User: The target is an AMP-binding protein from Streptomyces.

Target sequence: MPLAWPKNMPPSLDIPTAGADALLAGAARAYPGRLALLDGEESLTLAELHTAALRVAGGLRRRGLEPGDAVAPHMPHTYWYVVAYYGALCAGLAVAPVNPAQPAAPLRTQLTDCGAKAVFTHPANAVVLAEAAPGTIRLVVHVPGTVAGPAPEGAALPAGSVPLAQLPAGEPLEGCTRQRRGDDGH

Starting binder: RERLDDDIPVVIVLRRPDGSPSSLADIFRAEIDGLNVEIFAFGPRPLTPAERAEAVEEARRRLRAR

Computed backbone of the complex, before any changes:
């Protein structure tokens, strides 16, 4: 039984997959001001969510991730989790959630078992990630440190960690090539 | 015209106020006031059907408050 999943948690999630990037792009173009994401007092329009997802997707693809590769969110469950989720889908990647509160040994096991090539983390969790990350992790992306409280300026981020907010938002969509099948459901 | 507005849900994040539980992700869809809504519910354990109904009502309140 996987350590990252509660005993009764379904093994798969009901989330749009193939074509989600094209659907989000079209919706954001047609209805850029429509509410897309609400998290307490924070909200994103479709245009804002699409832009955030493209920044994630572009950064992942430019750093060598390819469709079918797995990425692991290792961070507090906030709206940035949703952004990372849609960004990975836009890049054609699989999302393999991991428990951010785990010690390093079980975290390493989960990252190894899912074959994650990238991890999204929060600076508060970066120390445990630095201890845990298997050699197959090619990229660590960190969300803003203010997401769950004051920025931990003294927190040790893994070397080469990339801030999510600094991923290029204007990168060509072809660098964020979506996973396309001949049968996309329209 | 494509059915894009019907295919992209409004995403609502709901968190339990106590603790910082690590696992969870009860992600489910509901129709709320004619909108397709996808609820990301974070908490210490998966939601029961009654808790999902409460989450839908909380999401409805937040949408109406906007």
């Amino acid at each position: 039984m996987p350590l990252a999943w509660p005993k009764n948690m379904p093994p798969s999630l009901d989330i749009p997959t193939a074509g989600a990037d094209a659907l989000l792009a079209g919706a954001a173009r047609a209805y850029p001001g429509r509410l897309a994401l609400l998290d307490g007092e924070e909200s994103l329009t479709l245009a804002e969510l699409h832009t955030a997802a493209l920044r994630v997707a572009g950064g992942l693809r430019r750093r060598g991730l390819e469709p079918g590769d797995a990425v692991a969110p290792h961070m507090p469950h906030t709206y940035w989790y949703v952004v990372a989720y849609y960004g990975a889908l836009c890049a054609g990647l699989a999302v393999a959630p991991v428990n951010p509160a785990q010690p390093a040994a079980p975290l390493r096991t989960q990252l190894t078992d899912c074959g994650a090539k990238a991890v999204f983390t929060h600076p508060a969790n970066a120390v445990v990630l630095a201890e845990a990350a298997p050699g197959t992790i090619r990229l660590v992306v960190h969300v803003p440190g203010t997401v769950a409280g004051p920025a931990p300026e003294g927190a040790a981020l893994p070397a080469g960690s990339v801030p999510l907010a600094q991923l290029p938002a204007g990168e060509p969509l072809e660098g964020c090539t979506r996973q396309r099948r001949g049968d996309d459901g329209h | 015209r494509e059915r894009l507005d019907d295919d992209i849900p409004v995403v609502i994040v709901l968190r339990r106020p106590d603790g910082s539980p690590s696992s969870l992700a009860d992600i489910f869809r509901a129709e709320i006031d004619g909108l397709n809504v996808e609820i990301f519910a974070f908490g210490p354990r998966p939601l029961t059907p009654a808790e999902r109904a409460e989450a839908v009502e909380e999401a409805r309140r937040r949408l109406r408050a906007r």

Reply: All structures and binding effects here are model predictions, so experiments might show something different.

User: The first trial is P9N, in a binder loop. What happens when this proline, which only grazes the target's Arg34 and Ala36, becomes asparagine?

Reply: The result is a predicted loss, with no reliable binding pose. Such faint contacts explain little, but proline's rigidity may help shape the loop.

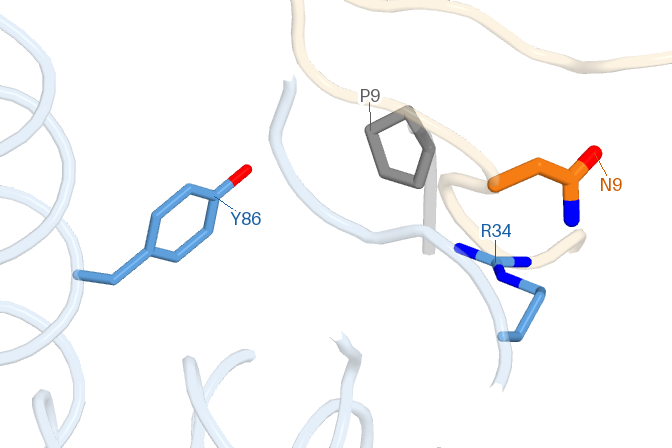
P9N laid onto the parent's pose near the target's Arg34 and Tyr86, with the old side chain gray, the new one orange and target residues blue. Dashes in these pictures mark polar contacts in a single prediction; some don't hold up in repeat predictions, and the text doesn't count them.

User: What about P9D/R29N? Besides that proline, it replaces a strand arginine that brushes the target's Asp14 and Pro16.

Reply: The pair is expected to reduce affinity sharply, and the model cannot place the binder confidently. A loosened loop could again contribute, though either mutation may be responsible.

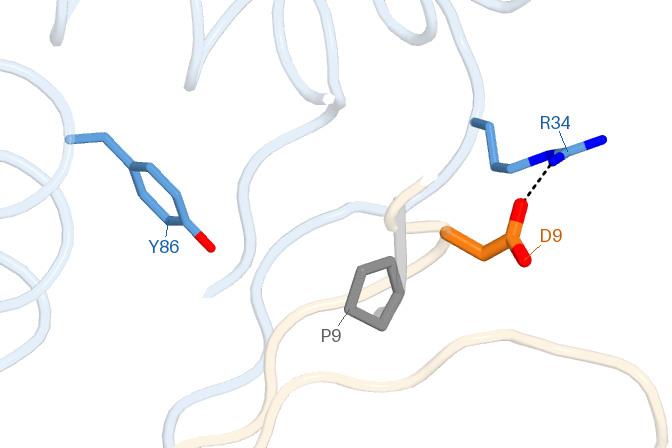
P9D beside the target's Arg34 and Tyr86.

User: Next is P46A/L63F/R66K. The binder's loop residue Pro46 has no lasting contact, helical Leu63 skims the target's Leu35, and terminal Arg66 rests on the target's Leu35 and Leu38.

Reply: This variant is far less likely to bind, by the model. No dependable pose emerges, and the three effects cannot be separated.

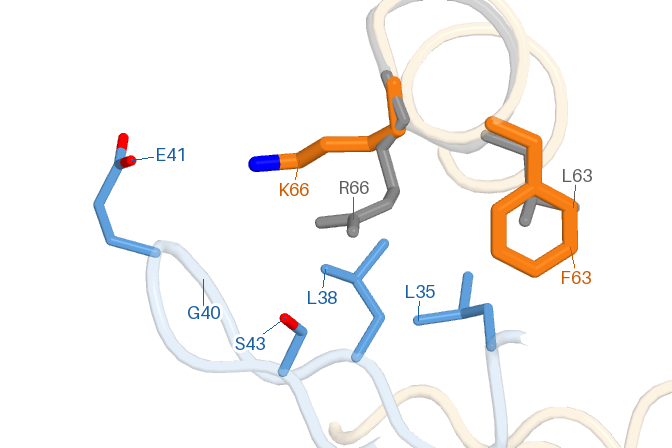
R66K and L63F laid onto the parent's pose near the target's Leu35, Leu38 and Ser43.

User: And R15F? The binder's Arg15, in a loop, forms a salt bridge with the target's Asp39.

Reply: A large loss is predicted, leaving the pose uncertain. Phenylalanine cannot pair with a carboxylate, so the missing charge is a likely cause.

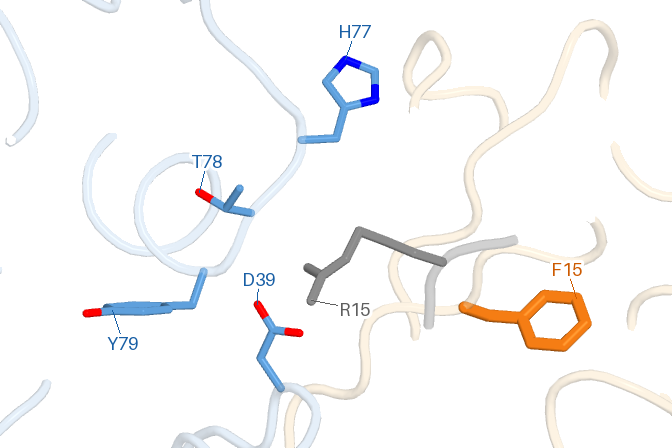
R15F laid onto the parent's pose by the target's Asp39, His77 and Tyr79.

User: How does L4R/I8S fare? In the binder's opening loop, Leu4 touches the target's Gly26. Ile8 lies against the target's Leu23, Leu24 and Ala27, with a backbone hydrogen bond to Arg34.

Reply: It is expected to reduce affinity, and no clear pose remains. Both mutations put polar groups against a largely nonpolar helix, plausibly weakening the packing.

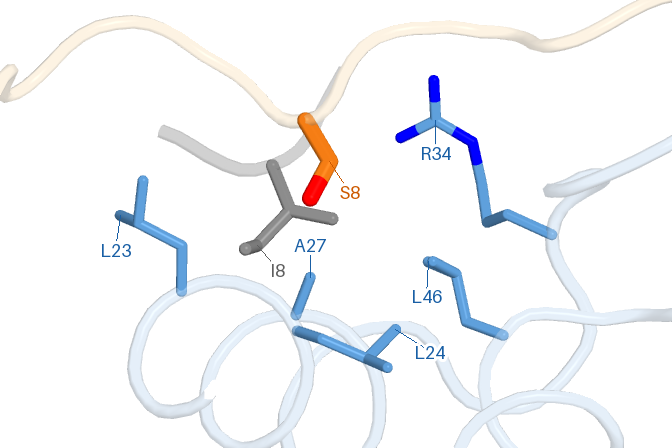
I8S among the target's Leu23, Leu24, Ala27 and Leu46.

User: I8A/V13Y changes that isoleucine along with Val13, in the binder's first strand. The valine shares backbone hydrogen bonding with the target's Leu38 and leans on Asp39.

Reply: The model predicts a loss and settles on no pose. Alanine may underfill the hydrophobic patch, or tyrosine may crowd the paired strands.

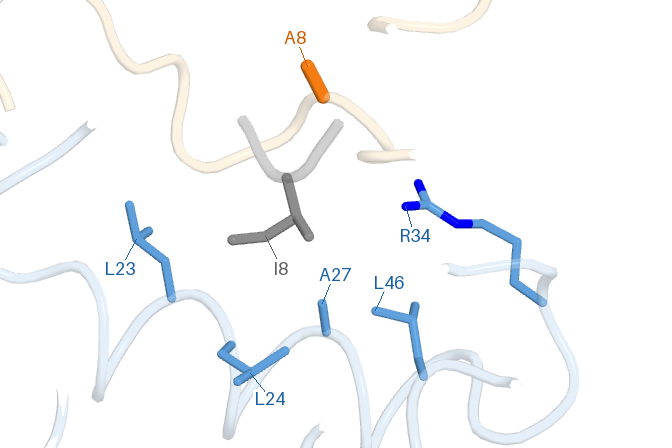
I8A laid onto the parent's pose near the target's Leu23, Leu24 and Ala27.

User: What of I8T/S22A? Alongside Ile8, it changes a binder loop serine that lightly touches the target's His77, Asn99, Pro100 and Ala101.

Reply: Binding is less likely, by the model, and the placement is unreliable. Serine, alanine and threonine all offer less nonpolar surface than isoleucine, a possible common cause, though each comes with a second mutation.

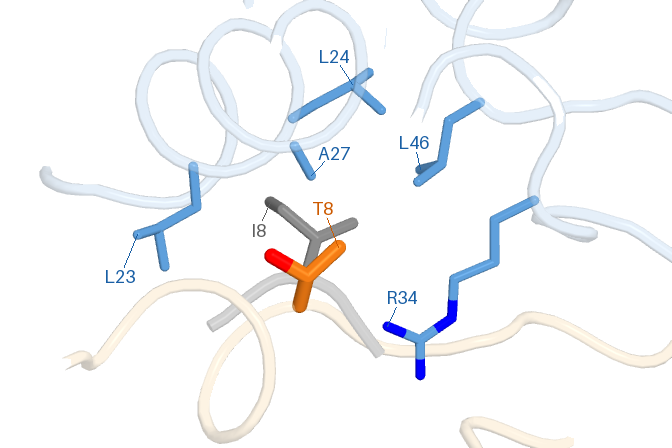
I8T facing the target's Leu23, Leu24 and Ala27.

User: Then comes P46F/L63A, at the binder proline without steady contacts and the leucine just reaching the target's Leu35.

Reply: The predicted loss is large, with no trustworthy pose. Contacts don't explain it; these residues may support the binder's own fold.

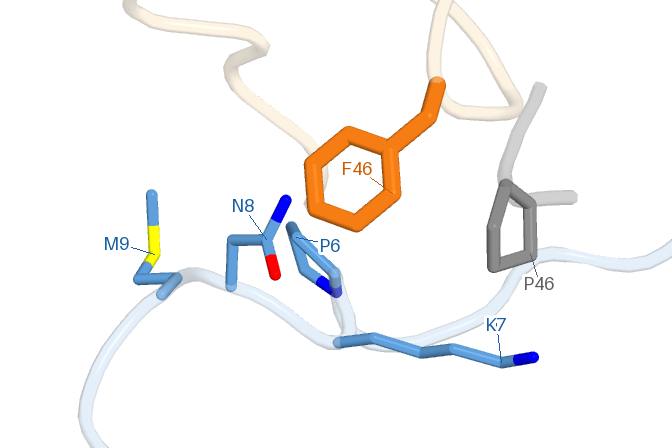
P46F near the target's Pro6, Lys7, Asn8 and Met9.

User: What does V13E do to the strand position that pairs with the target's Leu38 and touches Asp39?

Reply: It is expected to reduce affinity greatly, and no convincing pose is found. Glutamate may be repelled by Asp39, and it favors a strand less than valine does.

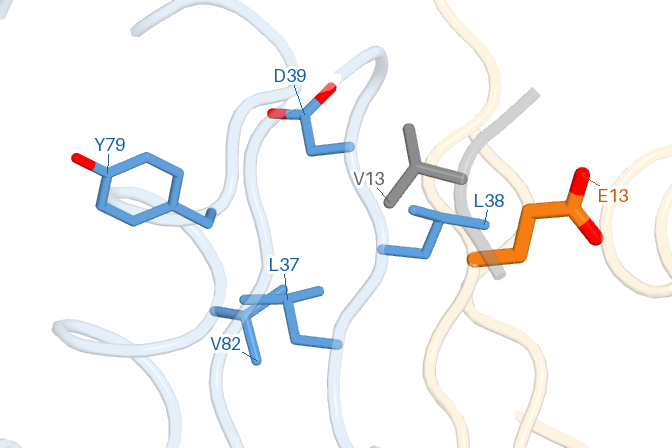
V13E beside the target's Leu38, Asp39 and Tyr79.

User: And E2R/I8F? The binder's Glu2 makes no persistent contact, while Ile8 sits on the target's Leu23, Leu24 and Ala27.

Reply: This is a predicted gain, and it becomes the parent sequence. The binder's Phe8 keeps the target's Leu23 and Leu24 and the backbone bond to Arg34, and trades Ala27 for Leu46, Leu49 and Tyr86. The ring probably fills this hydrophobic pocket better. The binder's Arg2 finds no steady partner, but its contribution isn't tested separately.

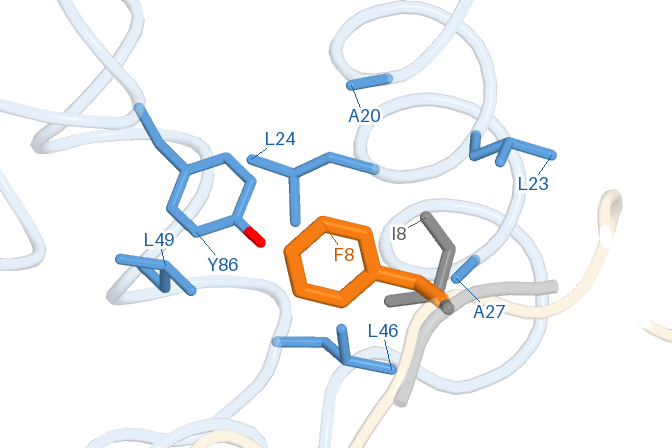
I8F among the target's Leu23, Leu24, Leu46, Leu49 and Tyr86.

User: Next is R15L/P46L/R66A. In this parent, the binder's Arg15 pairs with the target's Asp39, and also touches His77 and hydrogen-bonds to its backbone. The binder's Pro46 grazes the target's Leu3, and Arg66 still covers Leu35 and Leu38.

Reply: The model makes this one less likely to bind. The binder's Leu15 has no stable contact, Leu46 still grazes the target's Leu3, and Ala66 retains only the target's Leu38. The binder shifts, so its Phe8 gains the target's Ala27, but its Phe8 and Pro9 lose their backbone bonds to Arg34. The lost salt bridge is a likely contributor, consistent with R15F.

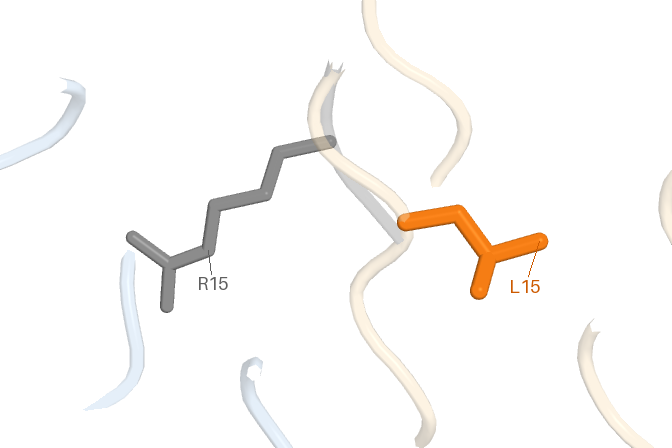
R15L with the old binder laid onto the new pose, and no target residue close enough to draw.

User: What about F42L? That binder loop phenylalanine rests against the target's His77 and Tyr81.

Reply: It is expected to enhance affinity and is carried forward. Leucine keeps His77 but leaves Tyr81, the pose moves, and the binder's Arg66 gains a hydrogen bond to the target's Ser43. A smaller side chain may let the binder settle more comfortably.

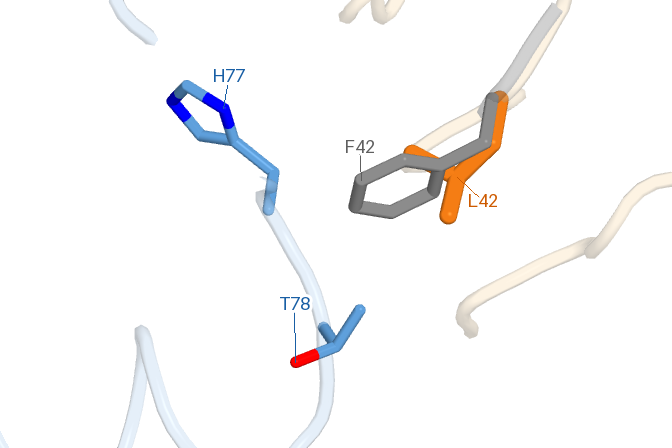
F42L near the target's His77 and Thr78, with the old binder laid onto the new pose.

User: How about I12P? Ile12, in the binder's first strand, packs against the target's Leu38.

Reply: A steep loss is predicted, with no credible pose. Proline lacks a backbone NH and distorts strands, so it probably disrupts the pairing that its neighbors Val11 and Val13 make with the target.

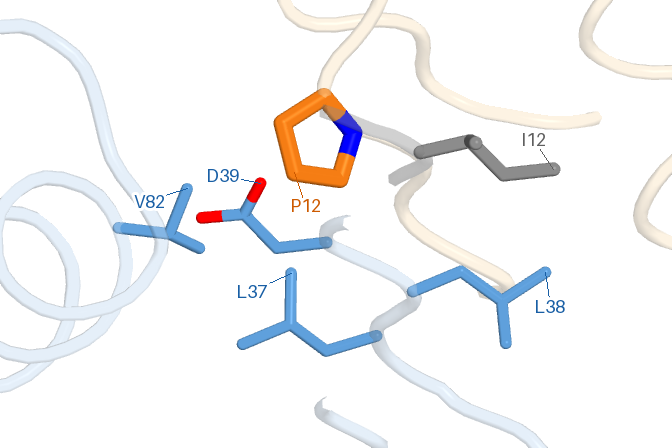
I12P by the target's Leu37, Leu38 and Asp39.

User: Then there is L24R/L42P/R66T. The binder's loop residue Leu24 has no consistent contact, Leu42 touches the target's His77, and Arg66 meets the target's Leu35, Leu38 and Ser43.

Reply: This variant is more likely to bind, by the model, and becomes the parent sequence. The binder's Arg24 reaches the target's Asn99, Pro42 has no steady contact, and Thr66 keeps just Leu38. As the pose shifts, the binder's Val11 meets the target's Val82, Pro21 meets Thr78, and Ser22 forms a backbone hydrogen bond with His77. Closer seating of that binder loop may explain the gain, though no single mutation can be credited.

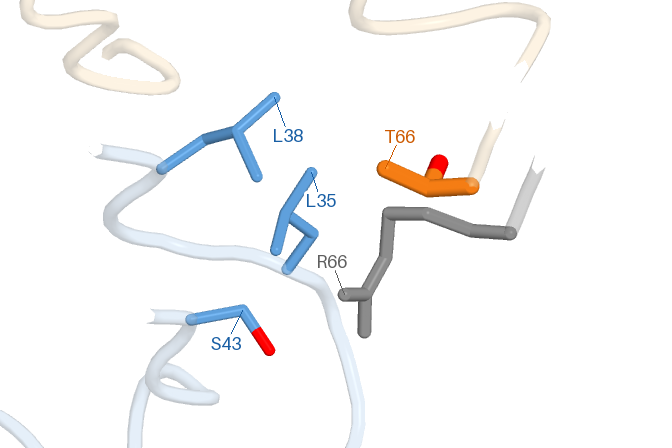
R66T near the target's Leu35, Leu38 and Ser43.

User: And V10W/V13Q? In the binder's first strand, Val10 lies on the target's Leu35, while Val13 pairs with Leu38 and touches Asp39 and Thr78.

Reply: These mutations are expected to reduce affinity substantially, and the pose becomes uncertain. Tryptophan may be too bulky. Glutamine, like tyrosine and glutamate, also removes the compact, branched side chain that seems to suit position 13.

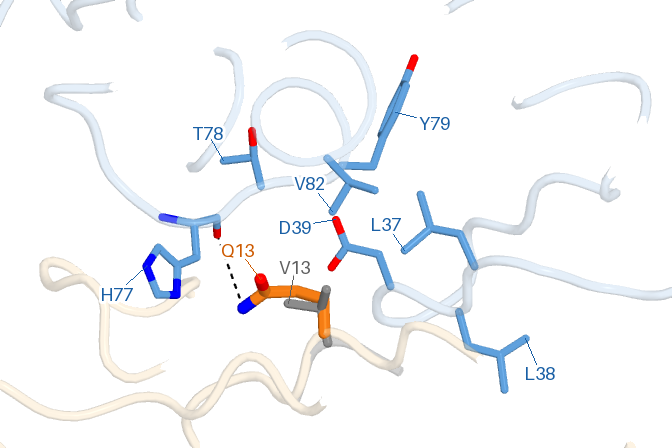
V13Q near the target's Leu38, Asp39 and Thr78.

User: Which design is best overall, and what does this target want?

Reply: The best carries E2R/I8F/L24R/F42P/R66T. It has a confidently modelled interface and a large predicted gain over the start.

Final binder: RRRLDDDFPVVIVLRRPDGSPSSRADIFRAEIDGLNVEIFAPGPRPLTPAERAEAVEEARRRLRAT

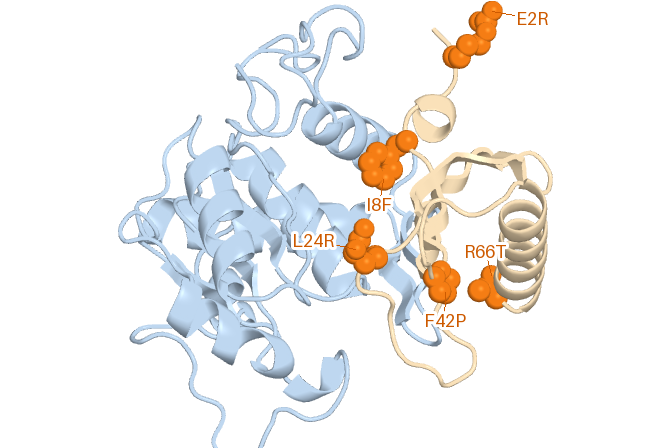
The final complex, with the target pale blue, the binder pale orange and side chains that differ from the start as orange spheres.

The predictions favor an intact binder strand whose Val11 and Val13 pair through the backbone with the target's Ala36 and Leu38, flanked by nonpolar packing from Val10. Before that strand, they favor a large hydrophobic residue at position 8, for the pocket of the target's Leu23, Leu24, Leu46, Leu49 and Tyr86, followed by Pro9. After it, they favor arginine at 15, opposite the target's Asp39.

Around the target's His77, the favored design seats its loop from Pro21 to Ala25 closely, packs its Phe40 against the target's Tyr81 and Val82, and has something smaller than phenylalanine at 42.

The predictions argue against proline within the pairing strand, an acid at 13 and an uncharged hydrophobic residue at 15. Small or polar residues at 8 and larger ones at 10 or 13 also look unfavorable, although that evidence comes mostly from combined mutations.